User: What chemical problem does a nanobody face on this bacterial DUF559 domain-containing protein?

Target: MSEPSSLERTFTFYWRALADGLPEPERECRFASPRRWRFDFAWPAQRVAVECDGGTYSGGRHTRGDGYRRDAEKLNAASALGWRVFRVTADMLRDDPHGVVDMVRAAVERREGDGRF

Starting nanobody: QVQLVESGGGLVQAGGSLRLSCAASRSDFRILVMGWYRQAPGKQRELVADIIKDGLTLYADSVKGRFTIARDNAKNTAYLQMNSLKPEDTAVYYCNALIDRRRGKQLWGQGTQVTVSS

Predicted starting complex, target first:
Amino acid sequence: MSEPSSLERTFTFYWRALADGLPEPERECRFASPRRWRFDFAWPAQRVAVECDGGTYSGGRHTRGDGYRRDAEKLNAASALGWRVFRVTADMLRDDPHGVVDMVRAAVERREGDGRF
Amino acid sequence: QVQLVESGGGLVQAGGSLRLSCAASRSDFRILVMGWYRQAPGKQRELVADIIKDGLTLYADSVKGRFTIARDNAKNTAYLQMNSLKPEDTAVYYCNALIDRRRGKQLWGQGTQVTVSS
């Protein structure tokens, strides 16, 4: 089992610090079998996911050219399957960890199919 | 109002140890996360260590295994034990506290110089 990146550890820490009472996310969640795409963090019941975008290998990897297209294909597939995917960068968590978690927490609290706004 | 009171910095030889303290001015004040950031000349401020009330910690990779953060919830005080200090640990160390989930309000200490001589 590969070790989580520094960004993934940071998100995990702040989720536990700020989102008590909510479920822990599933790690490395496949969402479009047989494709090998995975979310770094997922709440499948709510169809919420988080992608940590640190510029290193992951489902959110950034490269110019082919890497950008693959990221777009993955996110479009997630959207077509009803997922709400949040992309989180190192500077977002450094600058405003509360805001990042609050955004995701609000989505996790709103259950898929609830319909109430 | 609550303030963060820092102590414990100074000058030390490489390989030495220092212990930083950071106390909230009111022990009855709720603090969600306490920790330290540091900033060396010419570098961005970076996380050193954070800790929450239940004891979960987060460390920068550069200090993991050498630094230990601890928290005394009754005193609303955090401690950073810095062992095996290296010249690259030289920086101003800022205590930080996250105090409000919904507003994300943070408190910052005034900063404590740590200097590690070779």

Model: It must cover a hydrophobic helical patch bordered by charges. Target Phe13, Tyr14, Ala17 and Leu18 offer nonpolar surface, with Arg9, Asp20, His98 and Arg105 around them. The binder starts with Val33 and CDR2 against Phe13, and CDR3 near Leu18 and His98. Numbering is sequential along each chain, not an antibody scheme. Every structure and binding outcome here is computed, not measured.

User: What does Ile52Ala + Arg103Gln do to the binder?

Model: This candidate is predicted to bind more tightly and becomes the best design so far. In CDR2, Ala52 keeps target Phe13 but releases Ala17, while CDR3 position 103 gives up a marginal contact with target His98. Binder Leu32 now reaches target Leu18, and Tyr37 hydrogen-bonds to target Tyr14. The smaller side chain may let the surfaces settle together, though neither substitution is isolated.

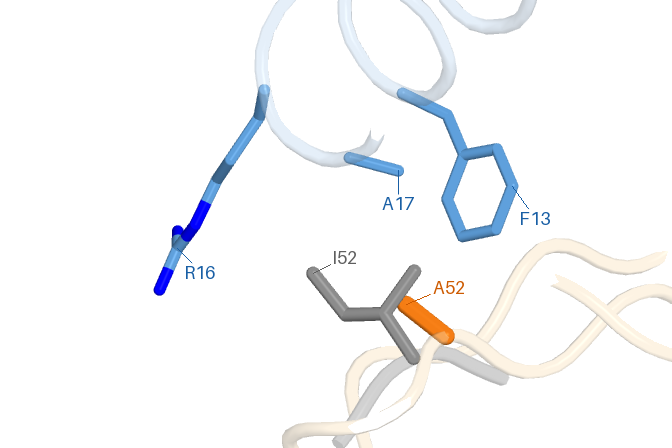
Ile52Ala beside target Phe13, Arg16 and Ala17, with the old side chain gray, the new one orange and target residues blue. Here and below, any dashes link polar atoms that lie close in one sampled model; some don't hold up in repeat predictions, and the text doesn't count them.

User: And Ala52Pro + Thr57Ser + Leu98Gln + Ile99Val on top of that?

Model: Predicted binding is far weaker, with no reliable pose. Binder Leu98 had packed against target Tyr14, Leu18 and Pro97, which may suit polar glutamine poorly. Proline could also distort CDR2 beside target Phe13.

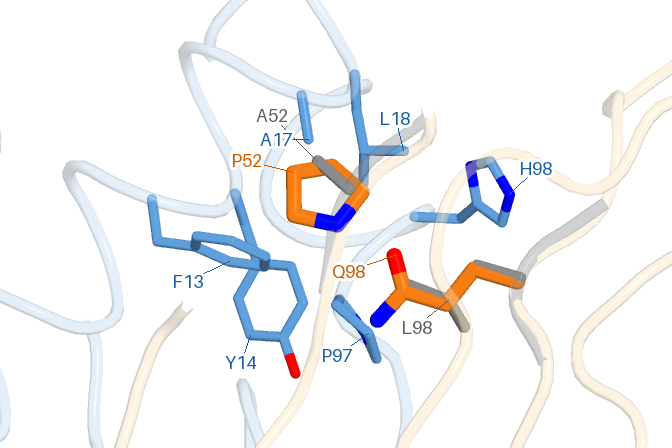
Leu98Gln and Ala52Pro laid onto the earlier pose, near target Phe13, Tyr14, Leu18 and Pro97.

User: What about Thr57Pro + Leu58Ser?

Model: The pair is predicted to bind more weakly. In CDR2, Leu58 covers target Arg9, Thr10 and Phe13, whereas serine reaches only Phe13. Position 57 still just grazes that ring, and binder Leu56 loses it. Reduced nonpolar coverage is a plausible cause.

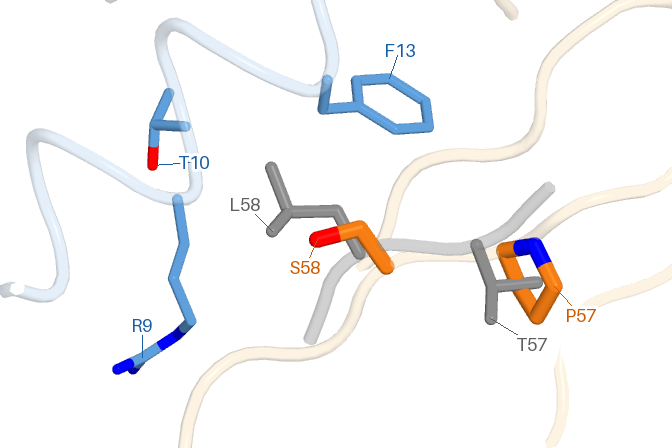
Leu58Ser and Thr57Pro with target Arg9, Thr10 and Phe13.

User: How does Ile51Pro + Leu58Trp fare?

Model: It is expected to bind much more weakly, and its placement is uncertain. Tryptophan may crowd the space Leu58 fills on the target helix. Binder Ile51 hardly meets target Phe13, but proline there removes a backbone hydrogen-bond donor and could disrupt the strand.

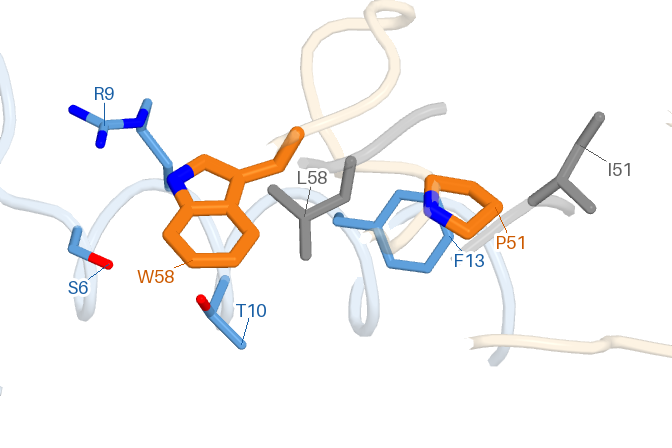
Leu58Trp and Ile51Pro laid onto the earlier pose, by target Arg9, Thr10 and Phe13.

User: What happens with Leu56Ser + Gln106Ser?

Model: Binding is predicted to tighten, so both substitutions carry forward. Leu56 had packed on target Phe13 and Arg16, while Ser56 only brushes Phe13. In CDR3, Ser106 drops a hydrogen bond to the target Asp95 backbone, and framework Asp61 loses its salt bridge to target Arg9. These losses do not explain the gain.

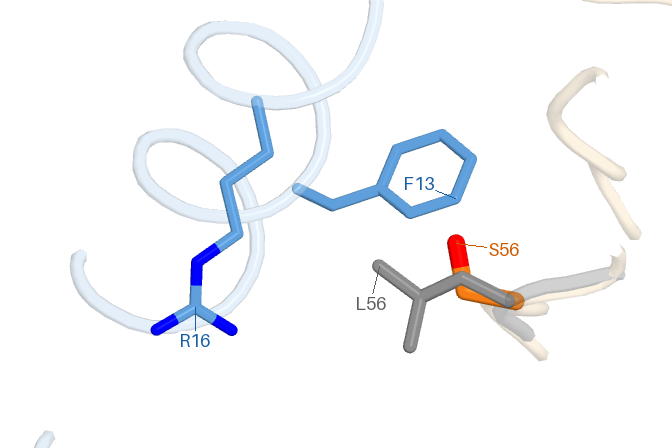
Leu56Ser next to target Phe13 and Arg16.

User: And Val33Ile + Ala52Phe + Ser56Leu + Gln103Arg?

Model: The prediction is far weaker binding, without a dependable pose. Two substitutions restore starting residues. The others enlarge Val33 in CDR1 and Ala52, both already against target Phe13, so crowding is possible, especially from the new ring.

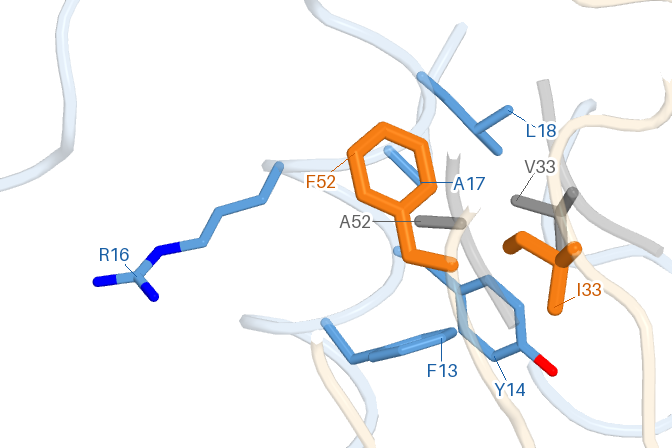
Val33Ile and Ala52Phe near target Phe13, Tyr14, Ala17 and Leu18.

User: What comes of Val33Leu + Gly104Ile?

Model: This candidate is predicted to bind much more weakly. Leu33 extends from target Phe13 to Tyr14, Ala17 and Leu18, but binder Leu98 loses target Tyr14 and Pro97. In CDR3, Ile104 only skims target Leu18, His98 and Arg105, where glycine had no stable contact. The larger side chains may compete with Leu98 for room.

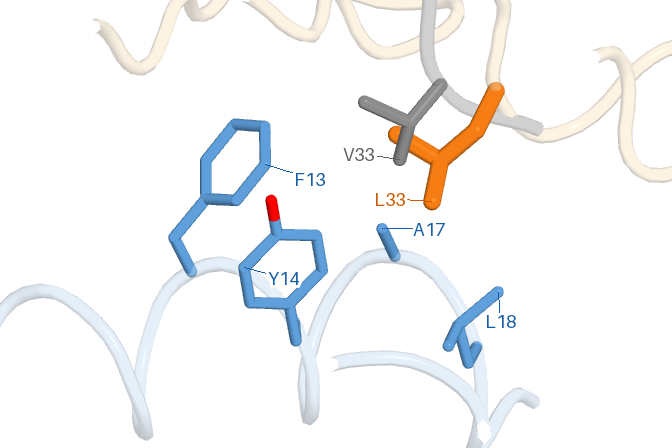
Val33Leu facing target Phe13, Tyr14, Ala17 and Leu18.

User: What about Asp50Glu + Arg101His?

Model: Weaker binding is predicted. Glu50 preserves aspartate's packing on target Phe13 and Tyr14 and its hydrogen bond to Tyr14. His101 gives up arginine's salt bridge to target Glu109 and its like-charge contact with Arg105, and binder Leu98 leaves target Leu18. The lost bridge and packing may outweigh any relief from repulsion.

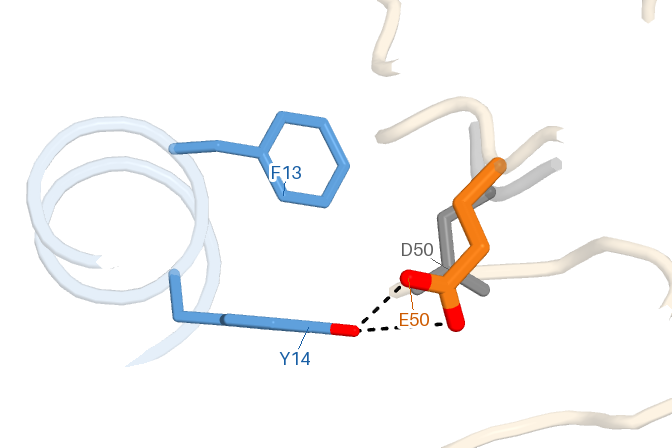
Asp50Glu with target Phe13 and Tyr14.

User: And Arg101Trp + Lys105Thr?

Model: Modelled binding weakens sharply, and no trustworthy pose emerges. Tryptophan cannot replace the salt bridge to target Glu109, and threonine may be too short to lie against target His98 as binder Lys105 does.

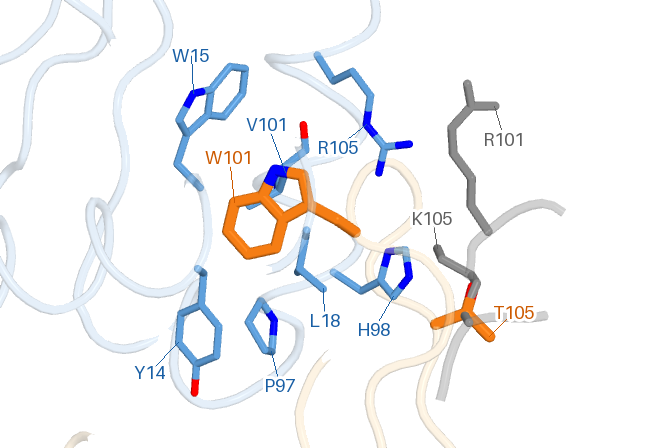
Arg101Trp and Lys105Thr laid onto the earlier pose, near target Leu18, His98 and Arg105.

User: How does Leu32Ile + Leu58Tyr compare?

Model: It is predicted to bind more weakly. Ile32 keeps target Leu18, while Tyr58 holds Thr10 and Phe13 but trades Tyr14 for Arg9. Binder Tyr59 and Asp61 also gain polar contacts with target Arg9. Leucine may fit the aromatic pair better, though the contacts do not settle it.

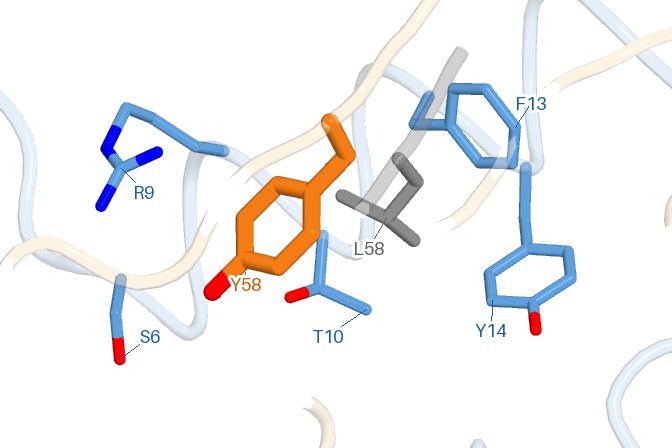
Leu58Tyr among target Arg9, Thr10, Phe13 and Tyr14.

User: What does Val33Thr + Gly104Glu do?

Model: Much weaker binding is expected, with the pose unresolved. Threonine puts a hydroxyl where valine packs on target Phe13. Glutamate adds charge and bulk where glycine has no lasting contact, and could restrict the loop.

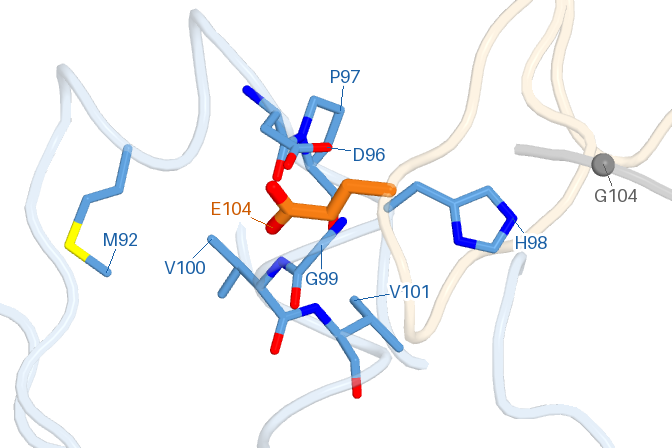
Gly104Glu laid onto the earlier pose, near target Asp96, Pro97 and His98.

User: And Leu32Lys + Leu98Gly + Gln103Arg + Gly104Ile?

Model: This candidate is predicted to bind more tightly and becomes the best design so far. The pose shifts. Gly98 surrenders leucine's packing, while Ile104 settles on target Leu18, His98, Val101, Asp102 and Arg105, with a backbone hydrogen bond to Asp102. Lys32 retains target Leu18 and adds a salt bridge to Asp20. Binder Arg103 pairs with target Asp102, and binder Asp100 with target Arg105. Ile104 hardly engaged while Leu98 was present, so glycine may make room for it, but all four changed together.

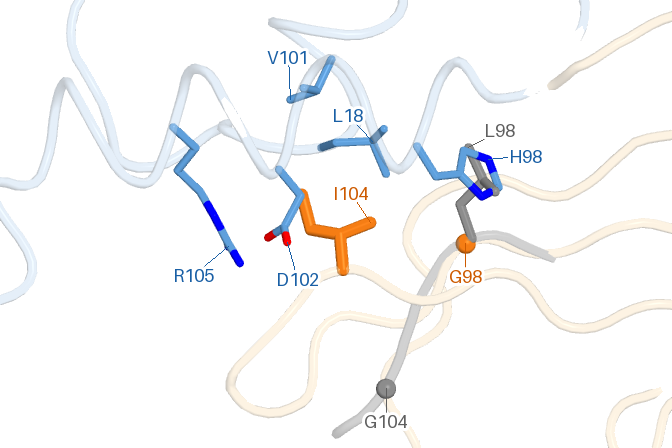
Gly104Ile and Leu98Gly, with the old binder laid onto the new pose, by target Leu18, His98, Val101, Asp102 and Arg105.

User: From there, what about Arg102Gln + Ile104Tyr?

Model: Predicted binding is far weaker. Tyr104 touches the same target residues as isoleucine, and hydrogen-bonds to Arg105 and the Leu18 backbone in place of Asp102. Position 102 loses only a faint contact. However, binder Asp100 loses its salt bridge and Val33 leaves target His98, suggesting that the ring displaces its neighbours.

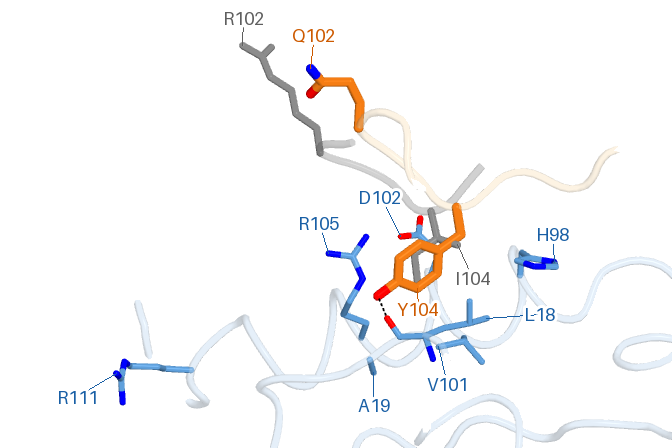
Ile104Tyr and Arg102Gln near target Leu18, His98, Val101, Asp102 and Arg105.

User: And Ala97Ser + Arg103Leu?

Model: The pair is expected to bind much more weakly. Position 97 still only grazes target His98, but uncharged Leu103 cannot keep the salt bridge to target Asp102. The bridge from binder Asp100 to target Arg105 also disappears, along with some CDR2 packing. Charge pairing may help hold this pose.

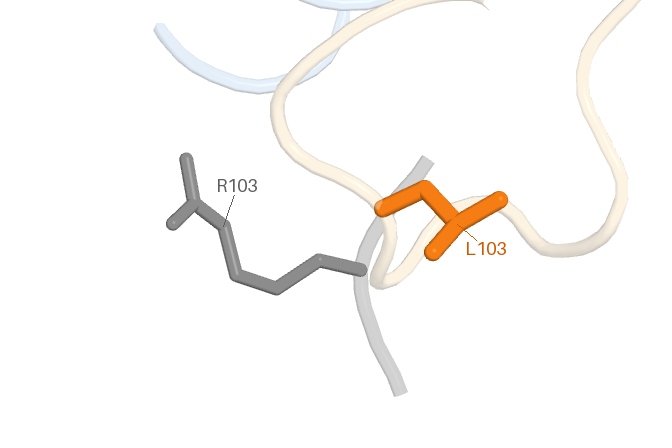
Arg103Leu, with the old binder laid onto the new pose and no target residue close enough to be drawn.

User: What happens with Asp50Trp + Arg102Glu + Arg103His + Ile104Ser?

Model: Binding is predicted to weaken greatly. Trp50 packs on target Phe13 and Tyr14 but loses the hydrogen bond, and Glu102 makes no stable contact. His103 exchanges its salt bridge for a hydrogen bond to target Arg105, while Ser104 retains only target His98. Several likely anchors vanish together.

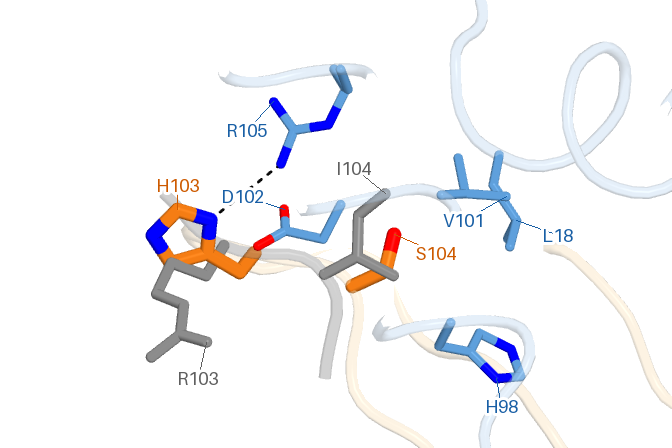
Ile104Ser and Arg103His by target Leu18, His98, Asp102 and Arg105.

User: How about Val33Leu + Arg101Gly?

Model: Predicted binding is about the same, so neither is kept. Leu33 adds target Tyr14 to valine's Phe13, Leu18 and His98. Binder Arg101 has no steady partner in this pose, and glycine makes a backbone hydrogen bond to target Arg105. Leu33 may be tolerated now because Leu98 is gone.

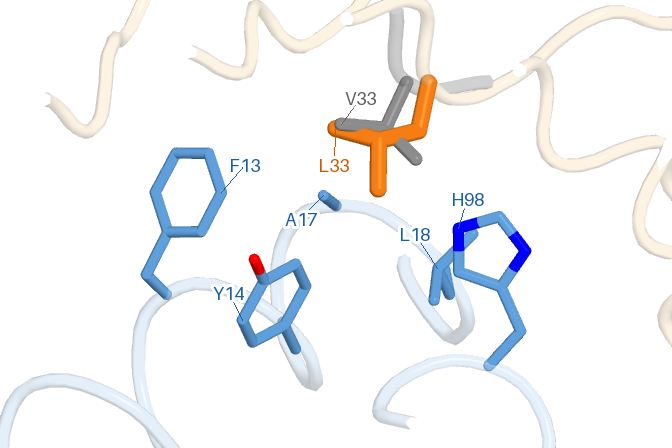
Val33Leu with target Phe13, Tyr14, Leu18 and His98.

User: And Ala52Ser + Asp100Ser + Arg102Pro + Ile104Leu?

Model: This candidate is predicted to bind far more weakly. Ser52 keeps target Phe13 and Ala17. Ser100 loses the salt bridge to target Arg105, although Pro102 gains a backbone hydrogen bond there, and Leu104 misses target His98 and Arg105. Both charge and side-chain shape may contribute.

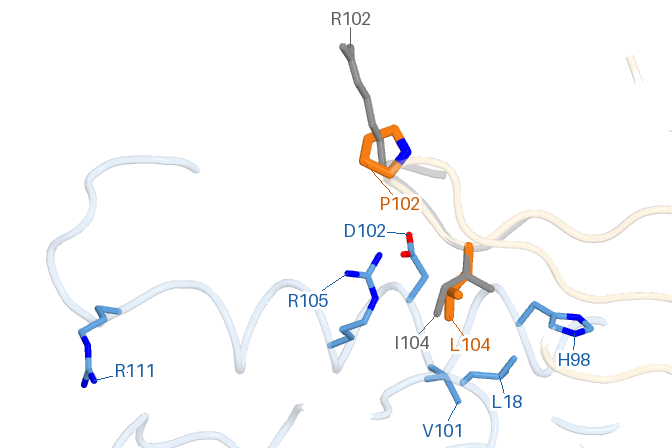
Ile104Leu and Arg102Pro near target Leu18, His98, Val101, Asp102 and Arg105.

User: What does Asp28Ile + Val33Leu do?

Model: It leaves predicted binding essentially unchanged and is not carried forward. CDR1 position 28 has no stable target contact with either side chain. Leu33 again adds target Tyr14, with no evident benefit.

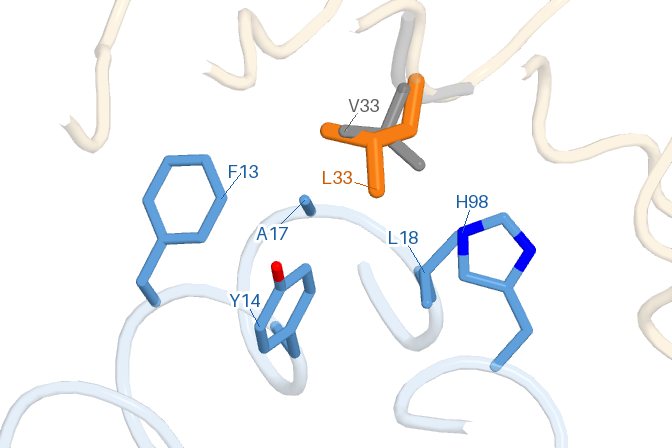
Val33Leu against target Phe13, Tyr14, Leu18 and His98.

User: Which design is best overall?

Model: The one carrying Leu32Lys + Ile52Ala + Leu56Ser + Leu98Gly + Gly104Ile + Gln106Ser, with position 103 back to arginine. It is predicted to bind far more tightly than the start, with a confidently modelled interface.

Final nanobody: QVQLVESGGGLVQAGGSLRLSCAASRSDFRIKVMGWYRQAPGKQRELVADIAKDGSTLYADSVKGRFTIARDNAKNTAYLQMNSLKPEDTAVYYCNAGIDRRRIKSLWGQGTQVTVSS

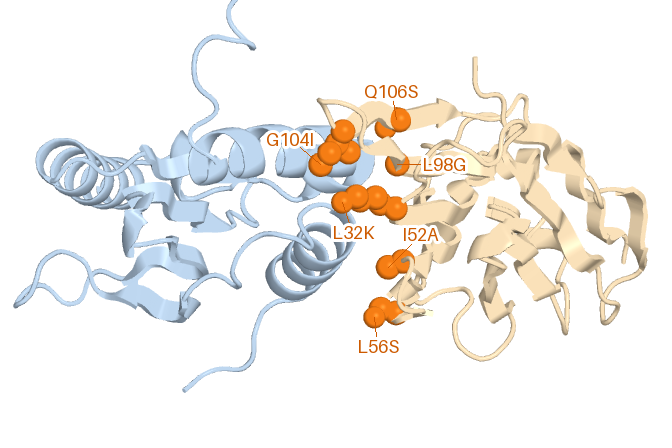
The whole final complex, with the target pale blue, the binder pale orange and side chains that differ from the start as orange spheres.

User: What does this target want from a binder?

Model: The predictions favor compact packing around target Phe13 and Tyr14: valine or, in the final pose, leucine at binder 33, alanine at 52, serine at 56, leucine at 58, and Asp50 hydrogen-bonding to Tyr14. They favor Ile104, together with Gly98, against target Leu18, His98 and Val101. Complementary charges line the edge, with binder Lys32, Asp100 and Arg103 meeting target Asp20, Arg105 and Asp102 respectively.

They disfavor candidates with aromatic rings at binder 50, 52, 58 or 104, prolines in CDR2, or broken CDR3 salt bridges. Because substitutions came in groups, these preferences are inferences, and added contacts alone do not ensure tighter predicted binding.